A minibinder for a bacterial epimerase/aldolase

The binder covered a surface where a short strand ran between two largely nonpolar helical patches. This surface belonged to a bacterial ribulose-5-phosphate 4-epimerase/fuculose-1-phosphate aldolase. All structures and outcomes here were model predictions, and experiments might show otherwise.

Target sequence: MSFAHSPAGRIAESGPLSEAEQQTRIDLAAAYRLAALNGWDDLIYTHISASVPGEPGHFLINPFGLAFDEVCASNLVKIDIAGNIVGASEHPVNATGFALHAAVHAARDDAFCVLSCRL

Starting binder, 74 residues: MLRIYFSLLKADEGEIYYEIDEKALEEIEKILNGEYVLKADNLEEALKEIKKRFKEIKEEKDGDYFPIIVIVKD

In silico complex, binder last:
């Protein structure tokens, strides 16, 4: 057993994002861009959430305060079922807007993505 | 392959989800038991199918609707 005492860059146990999470972030960001193109983003209750593969109970959702066409893979916010941010984020989330998504995700553990929008 | 459960609520019913109460839970259960509506290979295709269905619904129904869509991986 060796103690790696170098503070070199605060070696994170988590490391880089999994390929599955990175792909999910790319896909979800594209979904938000498509929602913007279709005009689905002009309602305050429109949200898209996706489960993080390999991390039960963790989800991705849009950052509060950004337009859907400003959402990208890197600024999506990871949250738990209660709406608490997991890890670091420059933006908050709309926890009230996530409540419906959380109930669906809790009731269906096979739900990959939940979309709420207004026609 | 993705399966897309598609449920419609009228717009005034959407406000009940600000407070998760007994009525909101009943409506969520109806959403979870909705019919399979669409299939798609990936999320991008799913959104295109959802858009097509939204246009059909707007042509067929009066009023504002609040779709809840649950996408499940097969």

The binder's third strand paired with target residues F112 to C117. Its first helix lay against target L100, A103 and V104, and its second against target A31, L34 and W40. Each candidate was made from the running best, initially this starting design.

Upon mutation of Y to V at position 18 and V to K at position 72, the complex was predicted to form less readily. The original residues touched target T96 and D110, respectively. The candidate could not be placed reliably, so its contacts offered no explanation.

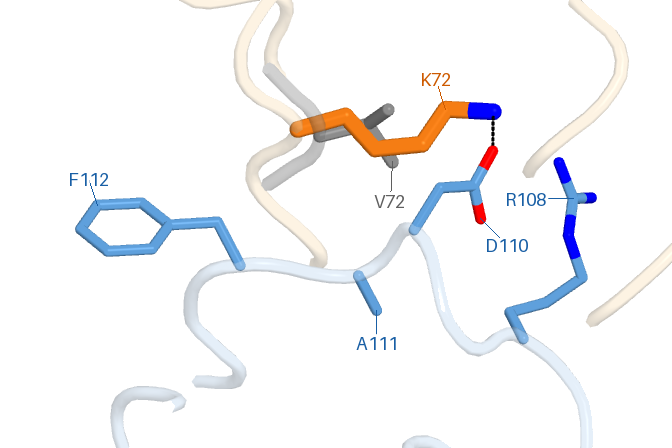
V to K at position 72 near target R108 and D110, with the old side chain gray, the new one orange and target residues blue. Each close-up shows one of several predicted models, with close polar atoms joined by dashes; some don't hold up in repeat predictions, and the text doesn't count them.

With K to E at position 58 and D to E at position 64, predicted binding held steady. Binder K58 had only grazed target L119, and the longer acid at loop position 64 kept the salt bridge to target R118.

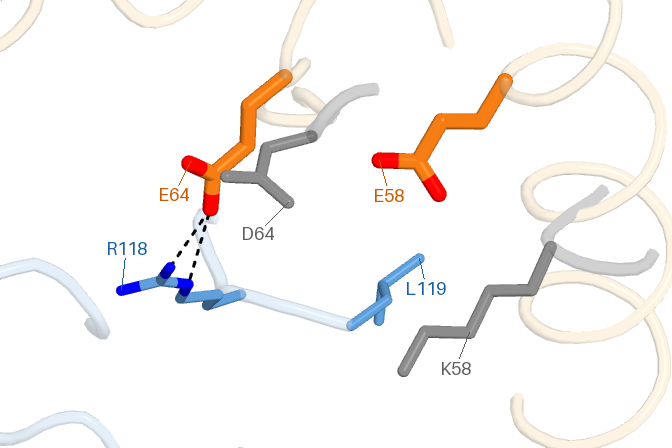
D to E at position 64 and K to E at position 58, with target R118 and L119.

Computed against the running best, K to W at position 51 with I to Y at position 68 was flat for binding. The tryptophan stayed against target W40 but lost the hydrogen bond to N38, while the tyrosine additionally reached target H101. Loss and gain may have cancelled.

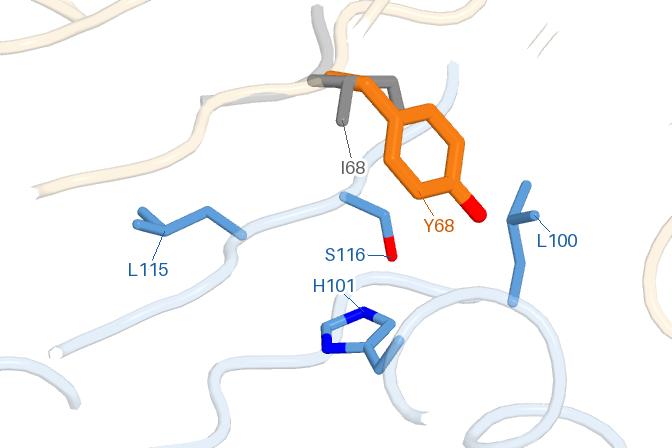
I to Y at position 68, with target L100, H101 and S116.

If tested, Y to S at position 17, I to Y at position 28 and F to I at position 54 were together expected to finish level with the running best. These positions lost touch with target L100, with V104, and with W40 and C117, respectively. The contacts did not explain why this was tolerated.

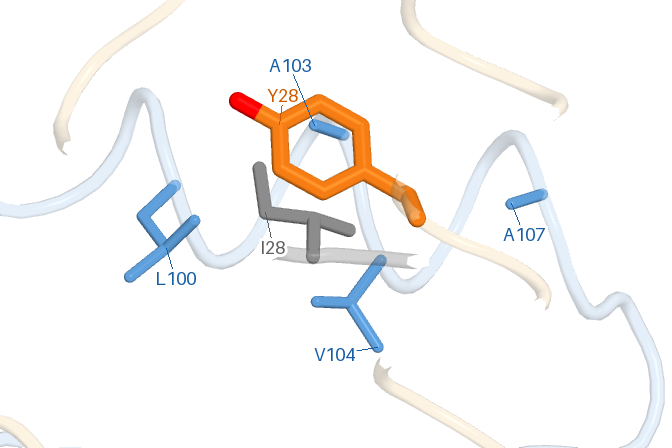
I to Y at position 28, with target L100, A103 and V104.

For V to D at position 72, the prediction was reduced binding. On the third strand, the aspartate gained a salt bridge to target R108 but sat close to target D110, where valine had rested. Repulsion between the acids probably outweighed the new bridge.

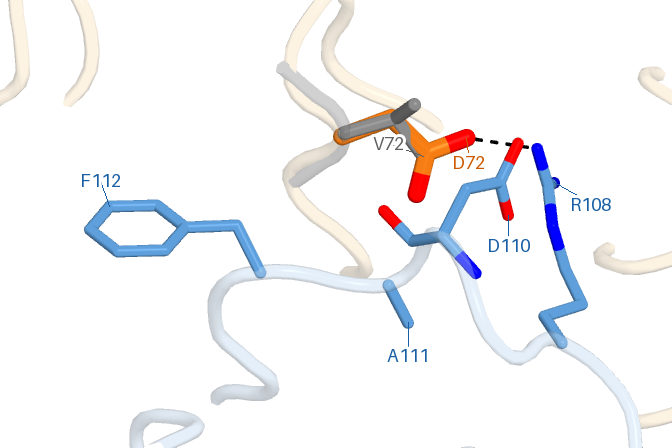
V to D at position 72, with target R108 and D110.

Upon mutation of L to M at position 47, the modelled complex formed more readily. From the second helix, leucine had touched target A31 and L34; methionine kept both and added A35, W40 and L115. Its longer, flexible chain apparently fitted this hydrophobic pocket better. This candidate became the running best.

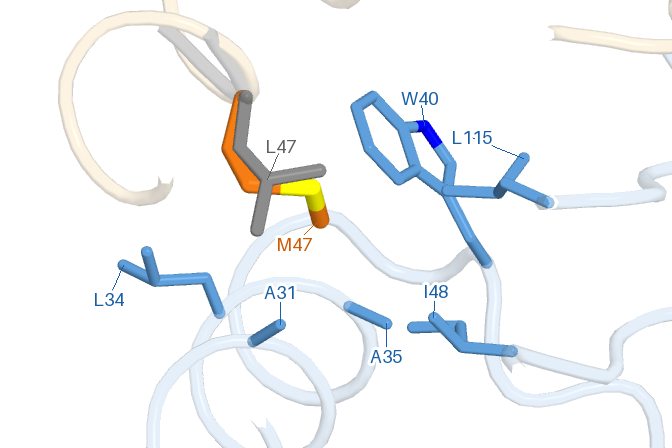
L to M at position 47, with target A31, L34, W40 and L115.

With Y to D at position 5, F to A at position 54 and I to P at position 71, predicted binding weakened greatly. No dependable arrangement emerged. The rings had rested on target R108 and around target W40, while binder I71 had made backbone hydrogen bonds to target F112 and C113. Proline lacks an amide hydrogen and plausibly broke that pairing, though its effect was not isolated.

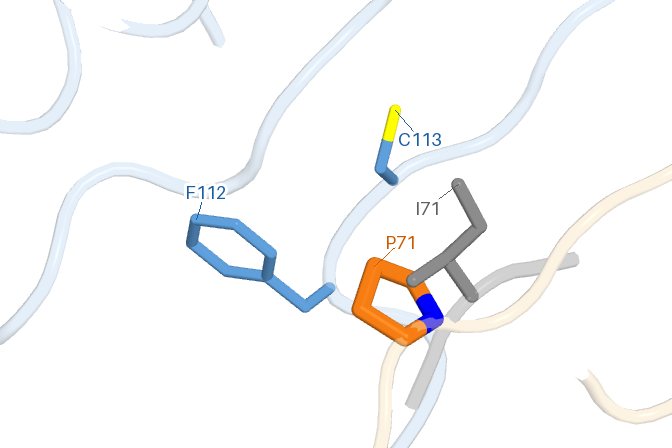
I to P at position 71, with target F112 and C113.

Computed against the running best, Y to S at position 18, L to W at position 43 and I to W at position 69 were jointly negative for binding. Serine lost the loop tyrosine's hydrogen bonds to the target backbone at I44 and Y45. Binder W43 gained a hydrogen bond to target D27, whereas W69 added bulk against target L115 without finding new partners.

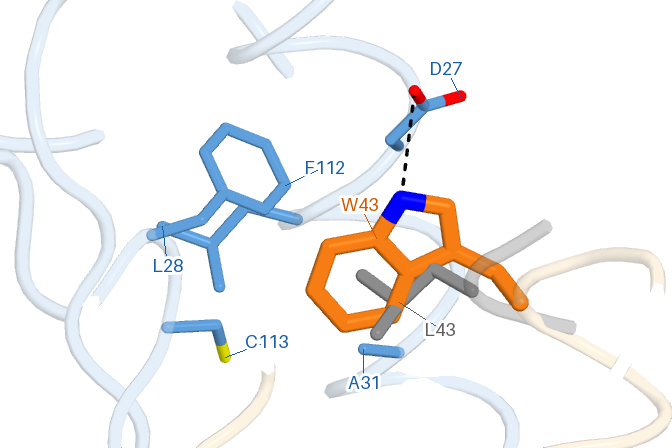
L to W at position 43, with target D27, A31 and F112.

If tested, L to I at position 43 with F to W at position 66 was expected to fall behind the running best. Position 43 traded target D27 and A31 for F112, and position 66 traded target L100, S116 and C117 for Y45 and R118. Leaving the two helical patches may have been costly.

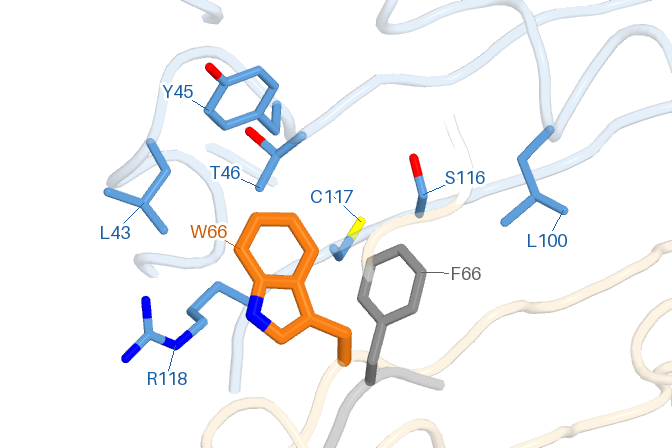
F to W at position 66, with target Y45, L100 and R118.

For Y to N at position 18 with L to M at position 43, the prediction was essentially unchanged binding. Asparagine merely brushed target T96, and methionine exchanged target A31 for F112. The tyrosine's hydrogen bonds therefore seemed dispensable, at least in this combination.

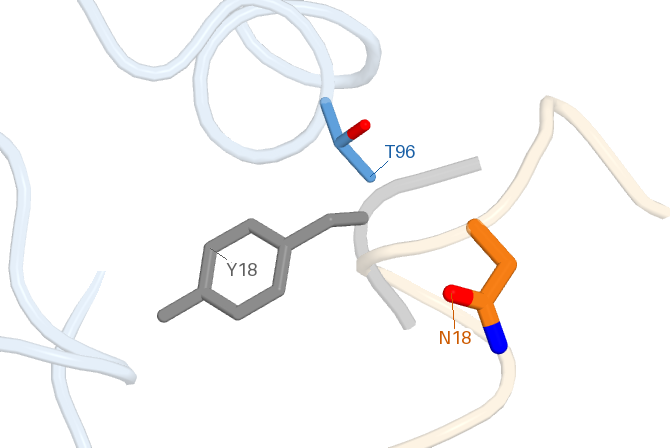
Y to N at position 18 near target T96, with the old binder overlaid on the new pose.

Upon mutation of I to L at position 16, I to F at position 71 and V to N at position 72, the complex was predicted to form far less readily. Binder I16 had touched target Y45 and R118, and the other two lay along target D110 to C113. Disturbed strand pairing was a possible cause, but the candidate's placement was too uncertain to tell.

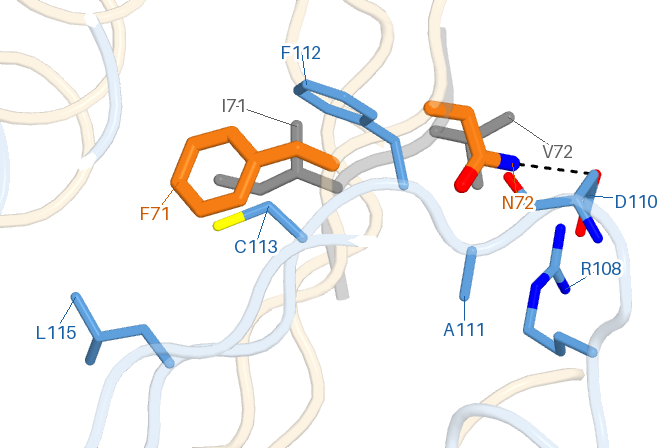
I to F at position 71 and V to N at position 72, with target D110, F112 and C113.

With E to I at position 44 and K to R at position 73, predicted binding improved. Isoleucine covered target A30 as well as L34, a nonpolar patch likely to suit it better than glutamate. Arginine stayed against target F112 and added a backbone hydrogen bond to target D110, extending the strand pairing. Either could have helped, and both were carried forward.

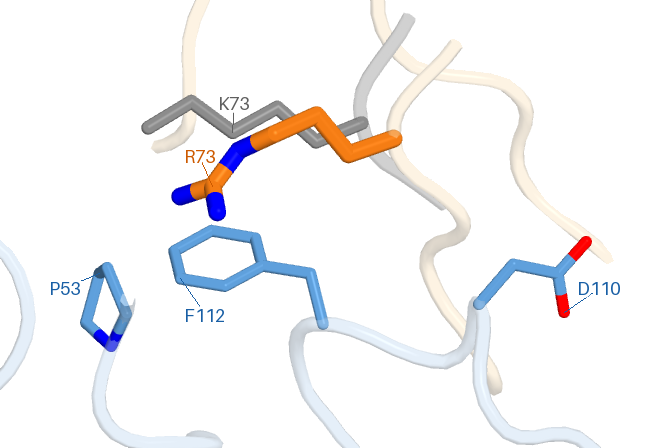
K to R at position 73, with target D110 and F112.

Computed against the running best, I to Y at position 28, D to E at position 64 and I to V at position 68 were together negative for binding. Glutamate still bridged to target R118, and valine still touched target L100. Tyrosine exchanged target L100 and V104 for A103, perhaps a poorer fit here, although an earlier combination had tolerated it.

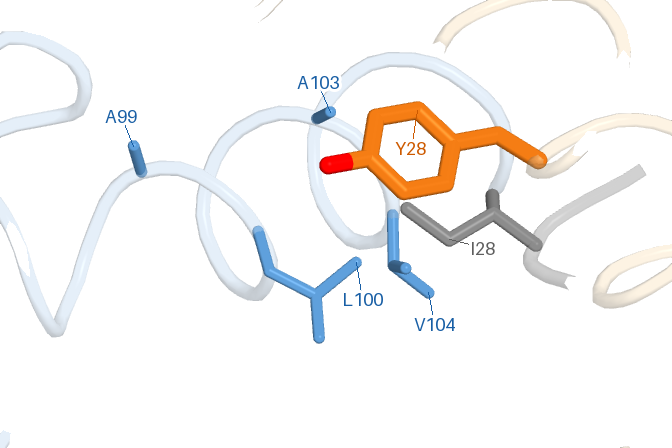
I to Y at position 28, with target L100, A103 and V104.

If tested, L to A at position 38, D to E at position 64 and I to V at position 68 were expected to come out ahead of the running best, and all three were kept. Position 38 had no lasting target contact, and the other two now only skimmed the surface. Elsewhere, binder I31, L32 and I50 gained target L100, V104 and L115, respectively, while binder I20 and I28 lost contacts, suggesting that the helices resettled. The preceding candidate shared two of these mutations, so the difference lay in gaining alanine at 38, retaining isoleucine at 28, or both.

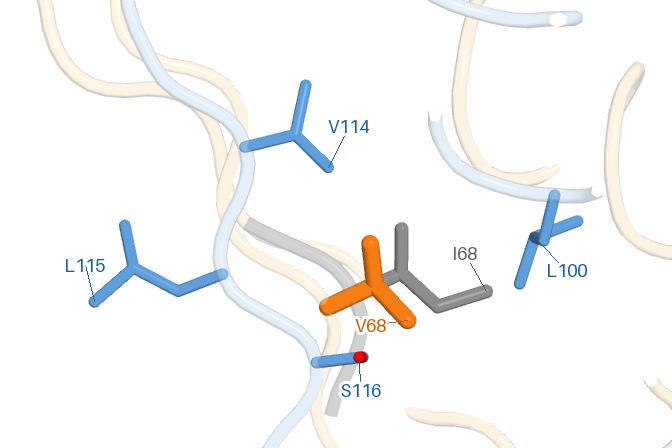
I to V at position 68, with target L100, V114 and L115.

For L to W at position 43 with I to W at position 69, the prediction was sharply reduced binding. Binder W43 additionally reached target A50 and F112, and W69 kept its backbone bond to target L115. However, binder I44 and M47 lost target A30 and A35, so the large rings may have displaced the second helix.

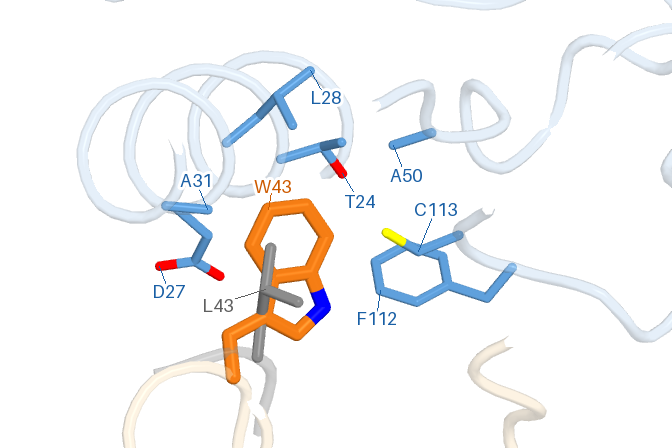
L to W at position 43, with target D27, A50 and F112.

Upon mutation of F to L at position 6 and L to F at position 9, the modelled complex formed more readily, and both joined the running best. Neither first-strand position held a consistent target contact before or after. The interface did not explain the gain, which may have come from packing within the binder.

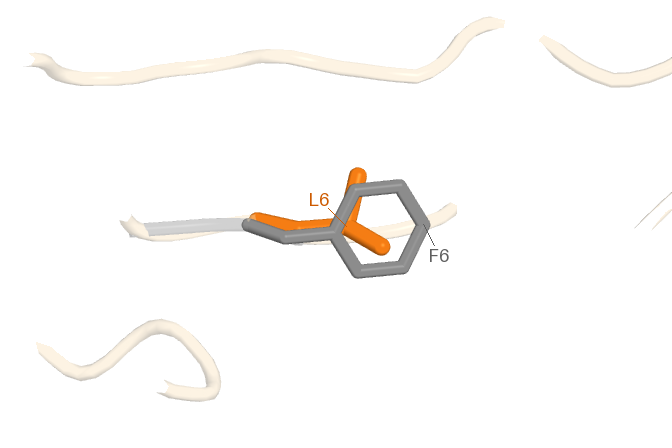
F to L at position 6, with no target residue near enough to draw.

With M to W at position 47 and I to W at position 69, predicted binding weakened greatly. Position 47 exchanged target A31 for A35, and position 69 stayed paired with target L115. Binder L43, I50 and K51 each lost a contact, again suggesting crowding beneath the second helix.

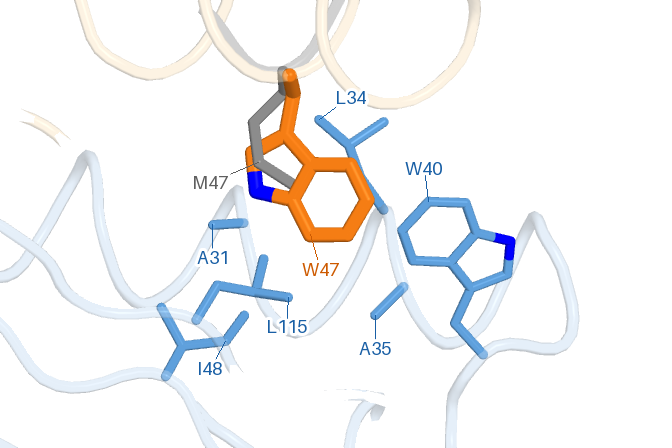
M to W at position 47, with target L34, A35, W40 and L115.

Computed against the running best, L to W at position 43, M to A at position 47 and P to M at position 67 were strongly negative for binding. Tryptophan added target F112, while position 67 kept its backbone bond to target C117 but lost R118. Alanine scarcely reached target L34 and W40, probably leaving the pocket underfilled, though any of the three could have contributed.

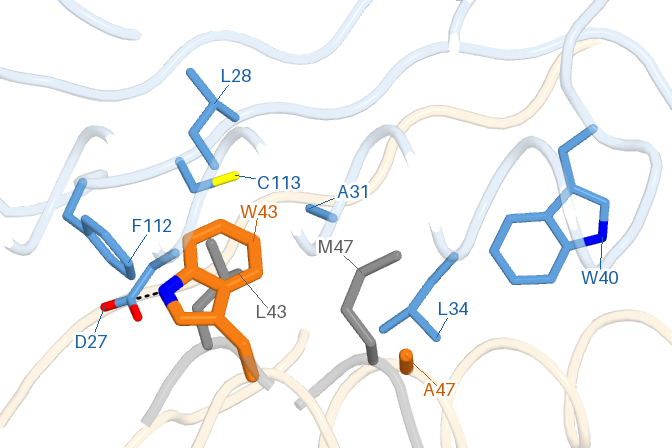
L to W at position 43 and M to A at position 47, with target A31, L34, W40 and F112.

The overall best design carried L6, F9, A38, I44, M47, E64, V68 and R73 as its mutations, and was predicted to bind far better than the start.

Final sequence: MLRIYLSLFKADEGEIYYEIDEKALEEIEKILNGEYVAKADNLIEAMKEIKKRFKEIKEEKDGEYFPVIVIVRD

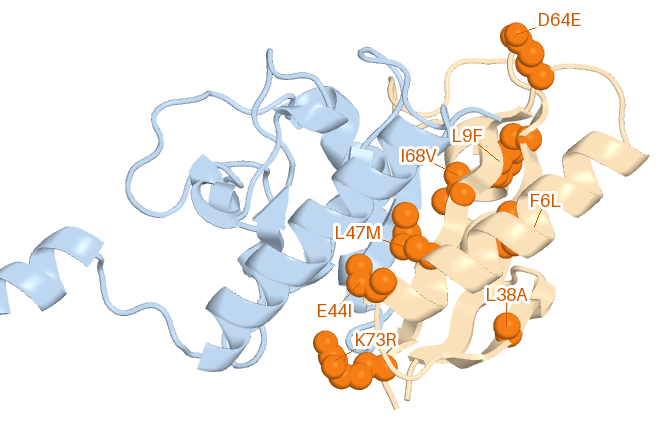
The final complex, with the target pale blue, the binder pale orange and side chains differing from the start as orange spheres.

The predictions favored a binder strand paired with the target backbone from D110 to L119, through binder Y65, P67, I69, I71 and R73. Beside it, they favored medium-sized nonpolar side chains on the binder's second helix: leucine at 43, isoleucine at 44 and, most clearly, methionine at 47, reaching target W40 and L115. Aliphatic binder residues 28, 31 and 32 covered the target helix around L100 to V104, and an acid at 64 met target R118. The predictions disfavored aspartate at 72 beside target D110, along with combinations that put tryptophan at 43 or 69, tryptophan or alanine at 47, or proline or phenylalanine at 71.